# Substitutions in a minibinder against a Knr4/Smi1-like protein

The starting design was an 80-residue minibinder that laid its strands and loops against a Knr4/Smi1-like domain-containing protein from Lachnospiraceae. All structures and outcomes here were computed, not measured.

Target: MKLSLKTNAIKSFGKTVENDIKSLEKVLNIKFPNDYKDFLLKTNGGSIPNDNTNEIVLKNIEKIINIDILYGVNTDNSCFDIEYWTKKYIDDLFEKTVIIGDSLQNGFIVMICDGNNDGVYYYDDSYYFDESNDENNVYIISNNFTEFLDMIVKR

Starting binder: MSKVEKLLERLIDAETFEEAIEILKEMEEELKKEYPDAEVELIINEKLGRIKLSIGNSSLKVYFPLDEEDQGKKAIILIN

Modelled complex:
């Protein structure tokens, strides 16, 4: 119930179904972690309120990002779709990497699903931070989606 | 009707990302005048076609589709 209250703060993009998630995995050639699929089934992304709970510290550079949108599946608007953003950036992404959201600091939240570097990362595509450059603009957030979600959803 | 309300009406009818930026910059300045003690922030993301204007815990988010296949679609406005 308390976790449900935290996710109720997310202004959801509606619901999706397992077959739509499987189709997306096939299109992207990526197998999503079960915890991320569970989130998509229950919430299907959404808008995160702009308050102190949307803050994440990028420990490697000691900077803060504010999570803004978590993308979903077949949301009826391409700017909220995982597929749209992941395909748009496919040539810039590491293999087996999916764009799952964005930040107020103009970067992407990405999830690597390659088996070796699995986790949730911040891709500072816009070079918002001075630490970011052509060689180093990806920062670890968490080891999995559940840990990431727990950082931004009030309990 | 207040100046901010008139600017919101213009924003709904904005046809380009650059027009939306200009309207939101005017809205930012007006909010700073009306609420000088509030934290007012305007963040522009040209790559994502997104603009966010916040005052305190409230925000106005504008998503303007930039892809050629999305041309002619209206901007999407989210208020939190």
């Amino acid at each position: 119930m308390k976790l449900s209250l935290k996710t109720n703060a997310i202004k959801s993009f509606g619901k999706t179904v397992e077959n739509d998630i499987k189709s997306l995995e096939k299109v992207l050639n990526i197998k999503f972690p079960n915890d991320y699929k569970d989130f998509l089934l229950k919430t299907n992304g959404g808008s995160i309120p702009n308050d102190n709970t949307n803050e994440i510290v990028l420990k490697n550079i000691e900077k803060i990002i504010n999570i803004d949108i978590l993308y979903g599946v077949n949301t009826d608007n391409s700017c909220f779709d995982i597929e749209y953003w992941t395909k748009k950036y496919i040539d810039d992404l590491f293999e087996k990497t999916v764009i799952i959201g964005d930040s107020l600091q103009n970067g992407f939240i990405v999830m690597i699903c390659d088996g070796n570097n699995d986790g949730v990362y911040y891709y500072d595509d816009s070079y918002y931070f001075d630490e970011s450059n052509d060689e180093n603009n990806v920062y670890i957030i968490s080891n999995n989606f559940t840990e990431f979600l727990d950082m931004i959803v009030k309990r | 009707m207040s100046k901010v309300e008139k600017l919101l009406e213009r924003l709904i009818d904005a046809e380009t990302f650059e027009e939306a930026i200009e309207i939101l910059k005017e809205m930012e300045e007006e909010l700073k005048k009306e609420y000088p003690d509030a934290e007012v922030e305007l963040i522009i993301n040209e790559k994502l076609g997104r603009i966010k204007l916040s005052i305190g815990n409230s925000s106005l988010k504008v998503y303007f589709p930039l892809d050629e296949e999305d041309q002619g679609k209206k901007a999407i406005i989210l208020i939190n």

The binder's Leu48 rested against target Trp85 and Phe108, while its Tyr63, Ile76 and Leu78 gathered around target Phe80. Binder Lys47, Arg50 and Lys61 formed salt bridges with target Asp125, Asp102 and Asp68, respectively. Each new design was made from the best so far, called the parent.

## Arg50Tyr/Asn57His/Lys61Asp/Ile76Leu

Introduced together, Arg50Tyr/Asn57His/Lys61Asp/Ile76Leu compromised predicted affinity. No reliable pose emerged, but removing the positive partners of target Asp102 and Asp68, and placing an acid near the latter, plausibly hurt.

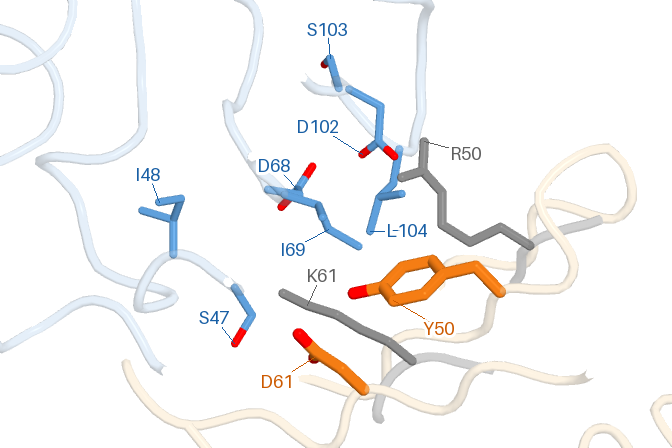
Arg50Tyr and Lys61Asp (old side chains gray, new orange) near target Asp68 and Asp102 (blue). Only one of the repeated predictions is pictured each time, with dashes for its possible hydrogen bonds; some don't hold up in repeat predictions, and the text doesn't count them.

## Ile43Val/Ser54Asn/Tyr63Ile

The change Ile43Val/Ser54Asn/Tyr63Ile left the modelled hold neither tighter nor looser, so the parent stayed. Binder Tyr63 had touched target Ile69 and Phe80. Isoleucine might also suit these nonpolar neighbors, but the pose was too uncertain to tell.

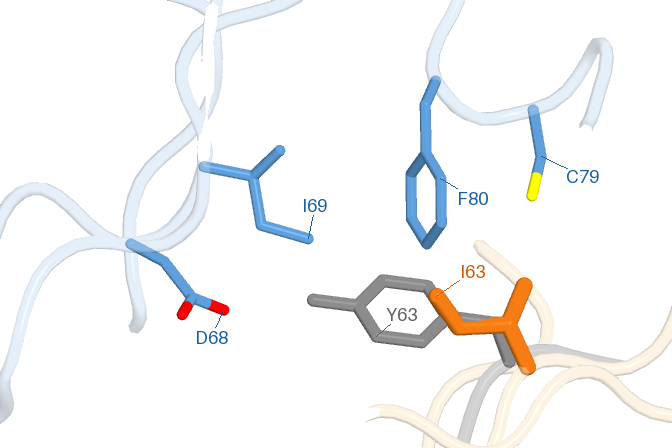
Tyr63Ile beside target Ile69 and Phe80.

## Lys52Thr

With Lys52Thr in place, the binder matched the parent in predicted affinity and was not kept. The shorter threonine scarcely reached target Leu104, a loss perhaps offset by binder Lys47 meeting target Phe108.

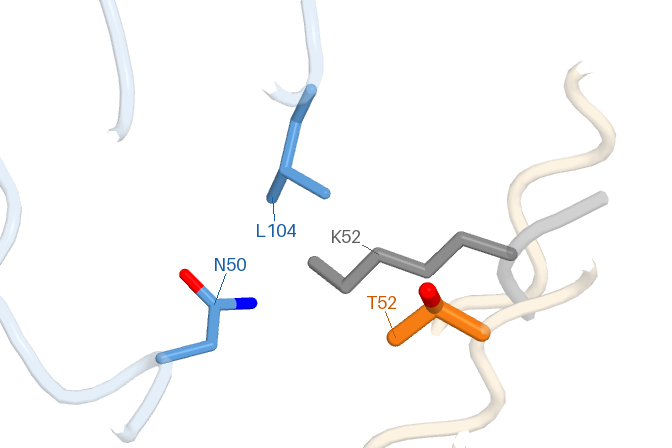
Lys52Thr near target Asn50 and Leu104.

## Asp67Ala

Introducing Asp67Ala improved predicted affinity and was carried forward. Alanine stayed against target Tyr84 but gave up the hydrogen bond to it and the salt bridge to target Lys88. Binder Asp70 gained a hydrogen bond to the backbone of target Ser78, suggesting that this loop settled more favorably.

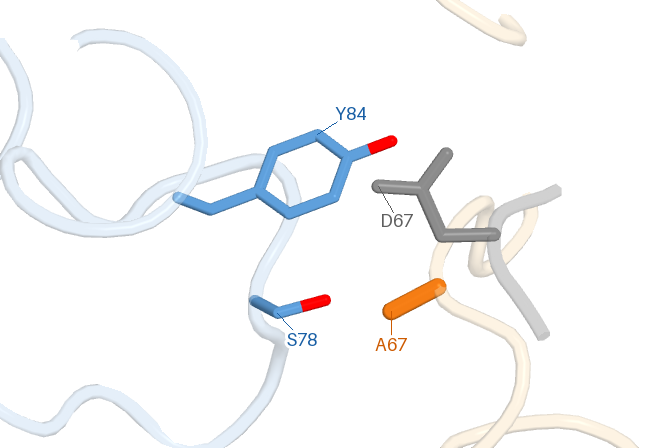
Asp67Ala near target Ser78 and Tyr84, with the old binder overlaid on the new pose.

## Phe64Met

The change Phe64Met tightened the computed hold and was kept. Neither side chain touched the target consistently, so the contacts do not explain the gain.

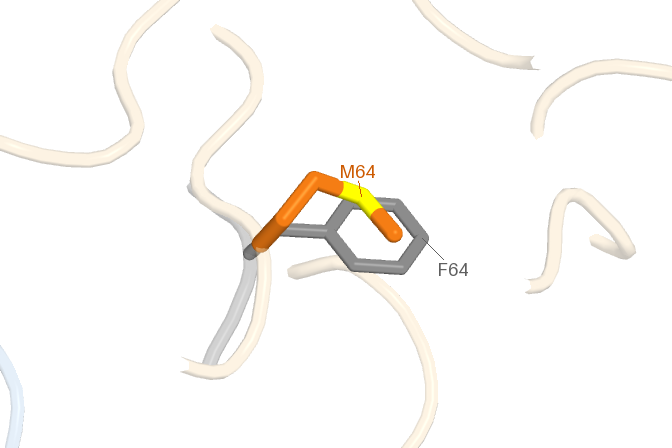
Phe64Met, with no target residue close enough to draw.

## Asn57Gly

With Asn57Gly, the binder was predicted to underperform the parent. Asparagine had no steady partner, and glycine only grazed target Asn50. Elsewhere, binder Arg50 traded hydrogen bonds for a salt bridge, and binder Leu66 left target Cys79. Glycine's flexibility may have unsettled the fit.

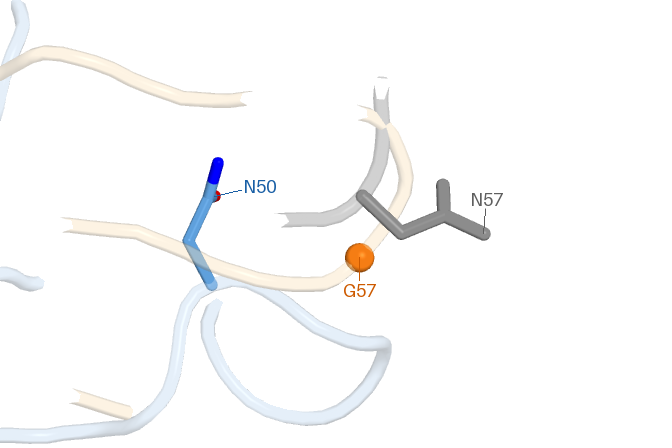
Asn57Gly near target Asn50.

## Arg50Gln

Introduced alone, Arg50Gln compromised predicted affinity. In this parent, arginine formed a salt bridge with target Asp68 and hydrogen-bonded to target Asn106 and the Ser103 backbone. Neutral glutamine bonded to target Asp102 instead as the pose shifted, apparently too little compensation.

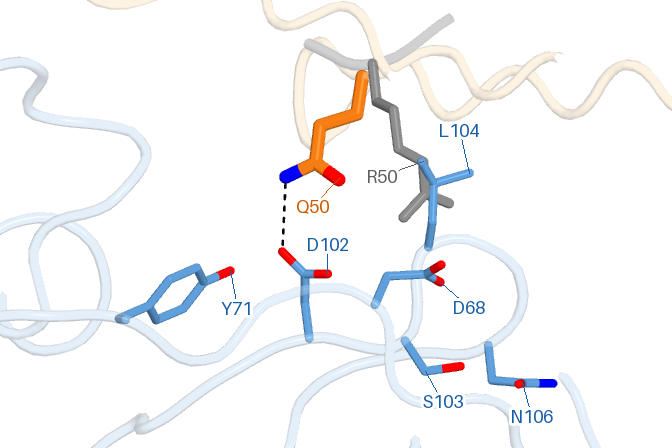
Arg50Gln among target Asp68, Asp102, Ser103 and Asn106.

## Arg50Met/Tyr63Gly/Ile76Thr/Asn80Gln

The combination Arg50Met/Tyr63Gly/Ile76Thr/Asn80Gln tightened the modelled hold and became the parent. In a shifted pose, binder Met50 nestled against target Ile69, Phe80 and Leu104, a hydrophobic patch suited to methionine, perhaps using room vacated by the tyrosine. Binder Thr76 still met target Phe80, and the longer Gln80 hydrogen-bonded to target Ser47. No single substitution could be credited.

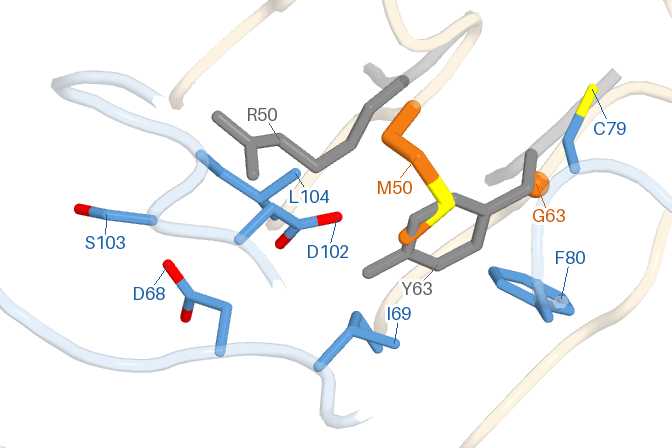
Arg50Met and Tyr63Gly near target Ile69, Phe80 and Leu104.

## Lys3Asp/Ile43Thr/Leu48Lys/Thr76Ile

With Lys3Asp/Ile43Thr/Leu48Lys/Thr76Ile, the binder fell far below the parent in predicted affinity. Its Lys48 found backbone hydrogen bonds but put a charge against target Trp85 and Phe108, where shedding water may have been costly. Binder Thr43 also lost isoleucine's packing against target Leu104, although Ile76 broadened its own contacts.

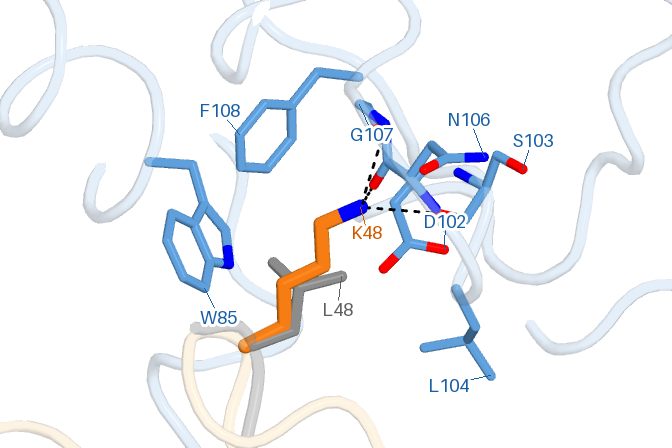
Leu48Lys among target Trp85, Asp102 and Phe108.

## Leu48Glu/Lys61Leu/Leu78Gly/Ile79Arg

Introducing Leu48Glu/Lys61Leu/Leu78Gly/Ile79Arg conserved predicted affinity, and the parent stayed. The pose differed, with binder Glu48 near the like charge of target Asp102. Binder Leu61 exchanged lysine's polar bonds for contact with target Phe13, Ile69 and Phe80, so gains and losses may have cancelled.

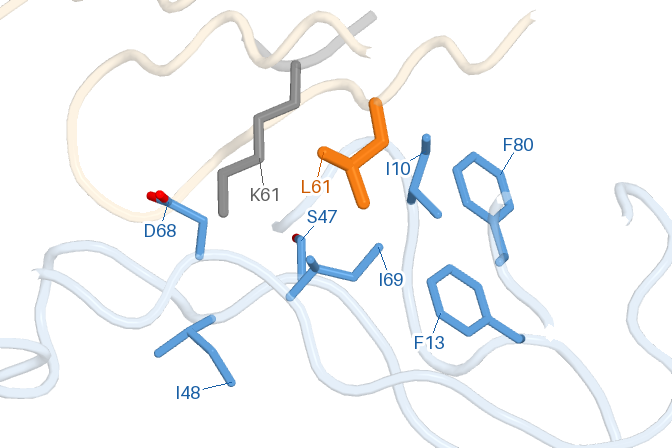
Lys61Leu near target Phe13, Asp68, Ile69 and Phe80.

## Asp70Glu

The change Asp70Glu tightened the computed hold and was kept. Glutamate preserved the hydrogen bonds to target Ser78 and also lay against target Asn77, while the backbones of binder Leu66 and Ala67 now bonded to that serine. The extra methylene probably let the facing loops fit more closely.

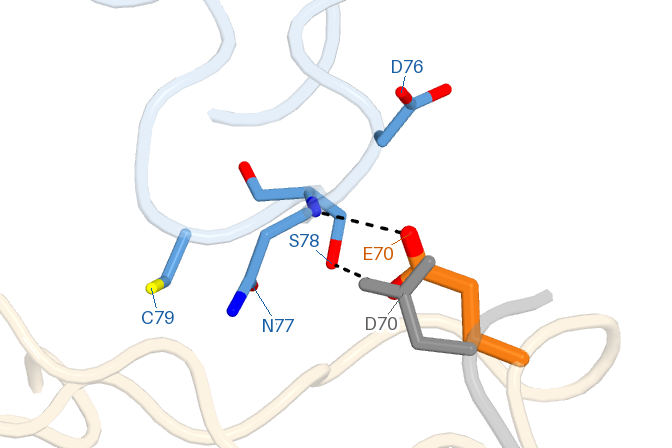
Asp70Glu beside target Asn77 and Ser78.

## Leu48Met/Lys61Arg/Met64Ala/Leu66Gln

With Leu48Met/Lys61Arg/Met64Ala/Leu66Gln, the binder was predicted to underperform the parent badly, and no dependable pose was found. Binder Leu66 had sat against target Cys79, Tyr84 and Trp85, where polar glutamine may fit poorly. Bulkier arginine may also have disturbed the lysine's bonds to target Ser47 and Asp68.

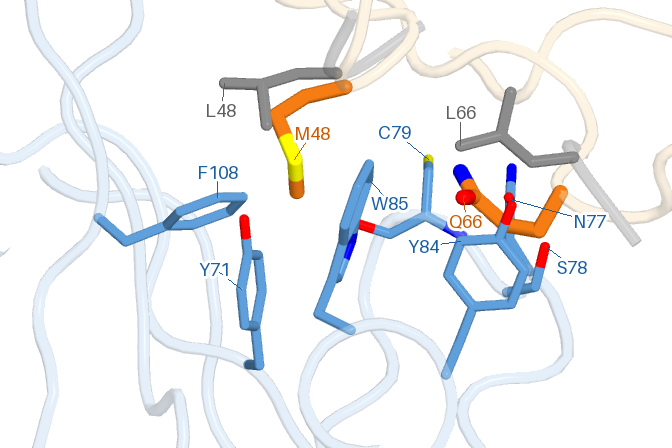
Leu48Met and Leu66Gln, overlaid on the earlier pose, near target Tyr84, Trp85 and Phe108.

## Asn57Gly in a later parent

Introduced into this parent, Asn57Gly again compromised predicted affinity. Asparagine now leaned on target Asp51. Glycine lost that contact, and binder Gly56 lost its backbone hydrogen bond to target Asn50, consistent with a floppier loop.

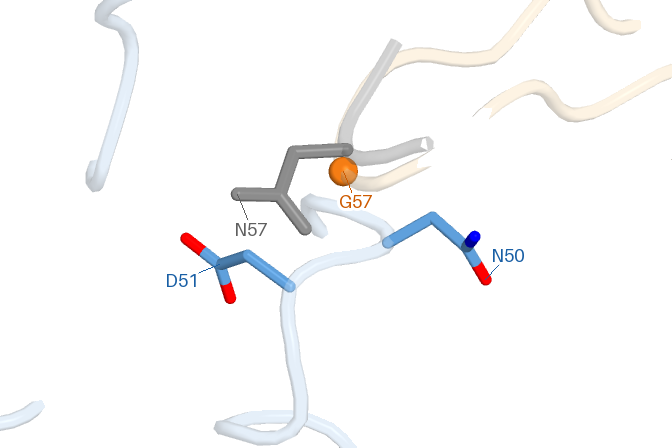
Asn57Gly near target Asn50 and Asp51.

## Ser59Thr/Met64Phe/Ala67Asp

The change Ser59Thr/Met64Phe/Ala67Asp tightened the modelled hold and was carried forward, despite reversing two earlier gains. Threonine's added methyl group may have improved the fit against target Asn50. Binder Asp67 kept the backbone bond to target Ser78, and binder Lys47 gained a hydrogen bond to target Ser126. The individual effects were not separated, and a residue's value may depend on its neighbors.

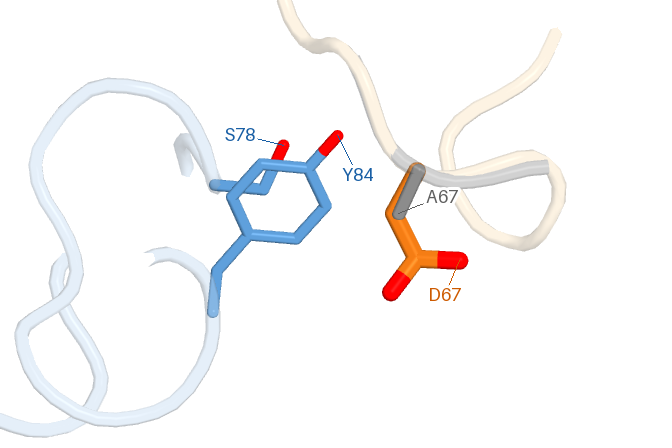
Ala67Asp near target Ser78 and Tyr84.

## Asn57Glu/Lys73Glu/Leu78Arg

With Asn57Glu/Lys73Glu/Leu78Arg, predicted binding fell far short of the parent's, and the binder could not be placed reliably. Its Asn57 had touched target Asp51 and its Lys73 had paired with target Asp76, while its Leu78 lay against target Lys11. Each substitution therefore risked repulsion between like charges.

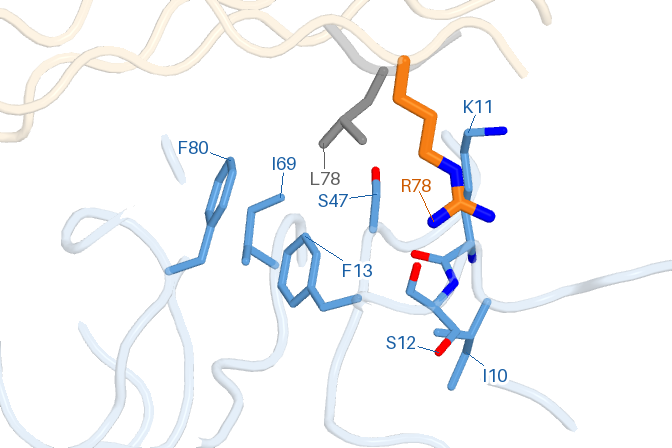
Leu78Arg, overlaid on the earlier pose, near target Lys11, Phe13 and Phe80.

## Glu70Thr

Introducing Glu70Thr severely compromised predicted affinity. The short, branched threonine only brushed target Ser78, losing glutamate's hydrogen bonds there and its contact with target Asn77. It probably lacked the reach to hold this loop.

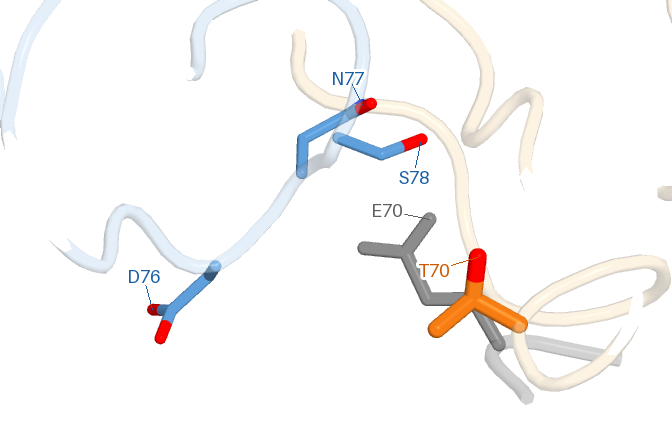
Glu70Thr beside target Asn77 and Ser78.

## Lys52Arg/Ser54Met/Phe64Trp/Glu70Lys

The combination Lys52Arg/Ser54Met/Phe64Trp/Glu70Lys made the computed hold much looser. Binder Arg52 kept the salt bridge to target Asp68 but lost the hydrogen bond to target Asn50, which binder Met54 now touched. Binder Lys70 made no lasting contact, a likely contributor given the result for Glu70Thr.

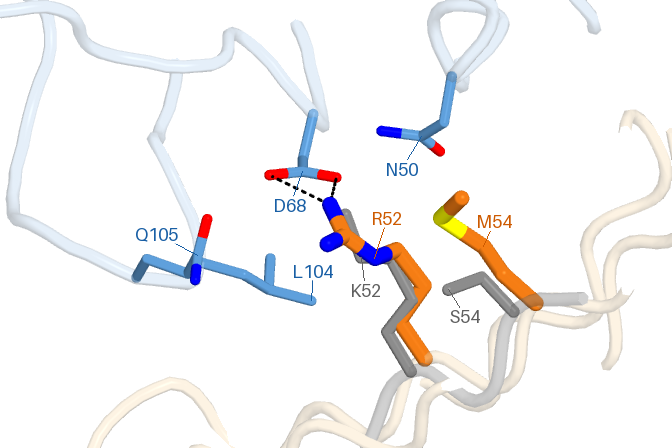
Lys52Arg and Ser54Met near target Asn50, Asp68 and Leu104.

## The final design and what this target favors

The best design carried Arg50Met/Ser59Thr/Tyr63Gly/Asp70Glu/Ile76Thr/Asn80Gln relative to the start. It was predicted to bind far better, with a confidently modelled interface.

Final binder: MSKVEKLLERLIDAETFEEAIEILKEMEEELKKEYPDAEVELIINEKLGMIKLSIGNSTLKVGFPLDEEEQGKKATILIQ

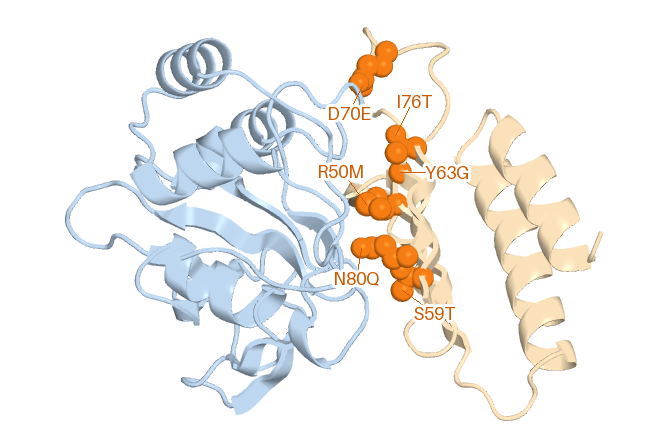
The final complex, with the target pale blue, the binder pale orange and side chains that differ from the start as orange spheres.

The predictions favored nonpolar side chains against the target's hydrophobic patches: binder Leu48 against target Trp85 and Phe108, Met50 against target Ile69, Phe80 and Leu104, and Leu66 against target Tyr84 and Trp85. Around these, binder lysines 47, 52, 61 and 73 met target aspartates, and binder Gln80 bonded to target Ser47. These preferences rested mostly on contacts and combined substitutions.

Single substitutions gave clearer evidence for glutamate at binder position 70, reaching target Asn77 and Ser78, and for asparagine over glycine at binder position 57. The predictions argued against losing that glutamate's hydrogen bonds and, less conclusively, against replacing interface leucines with polar residues or setting acids opposite the target's aspartates.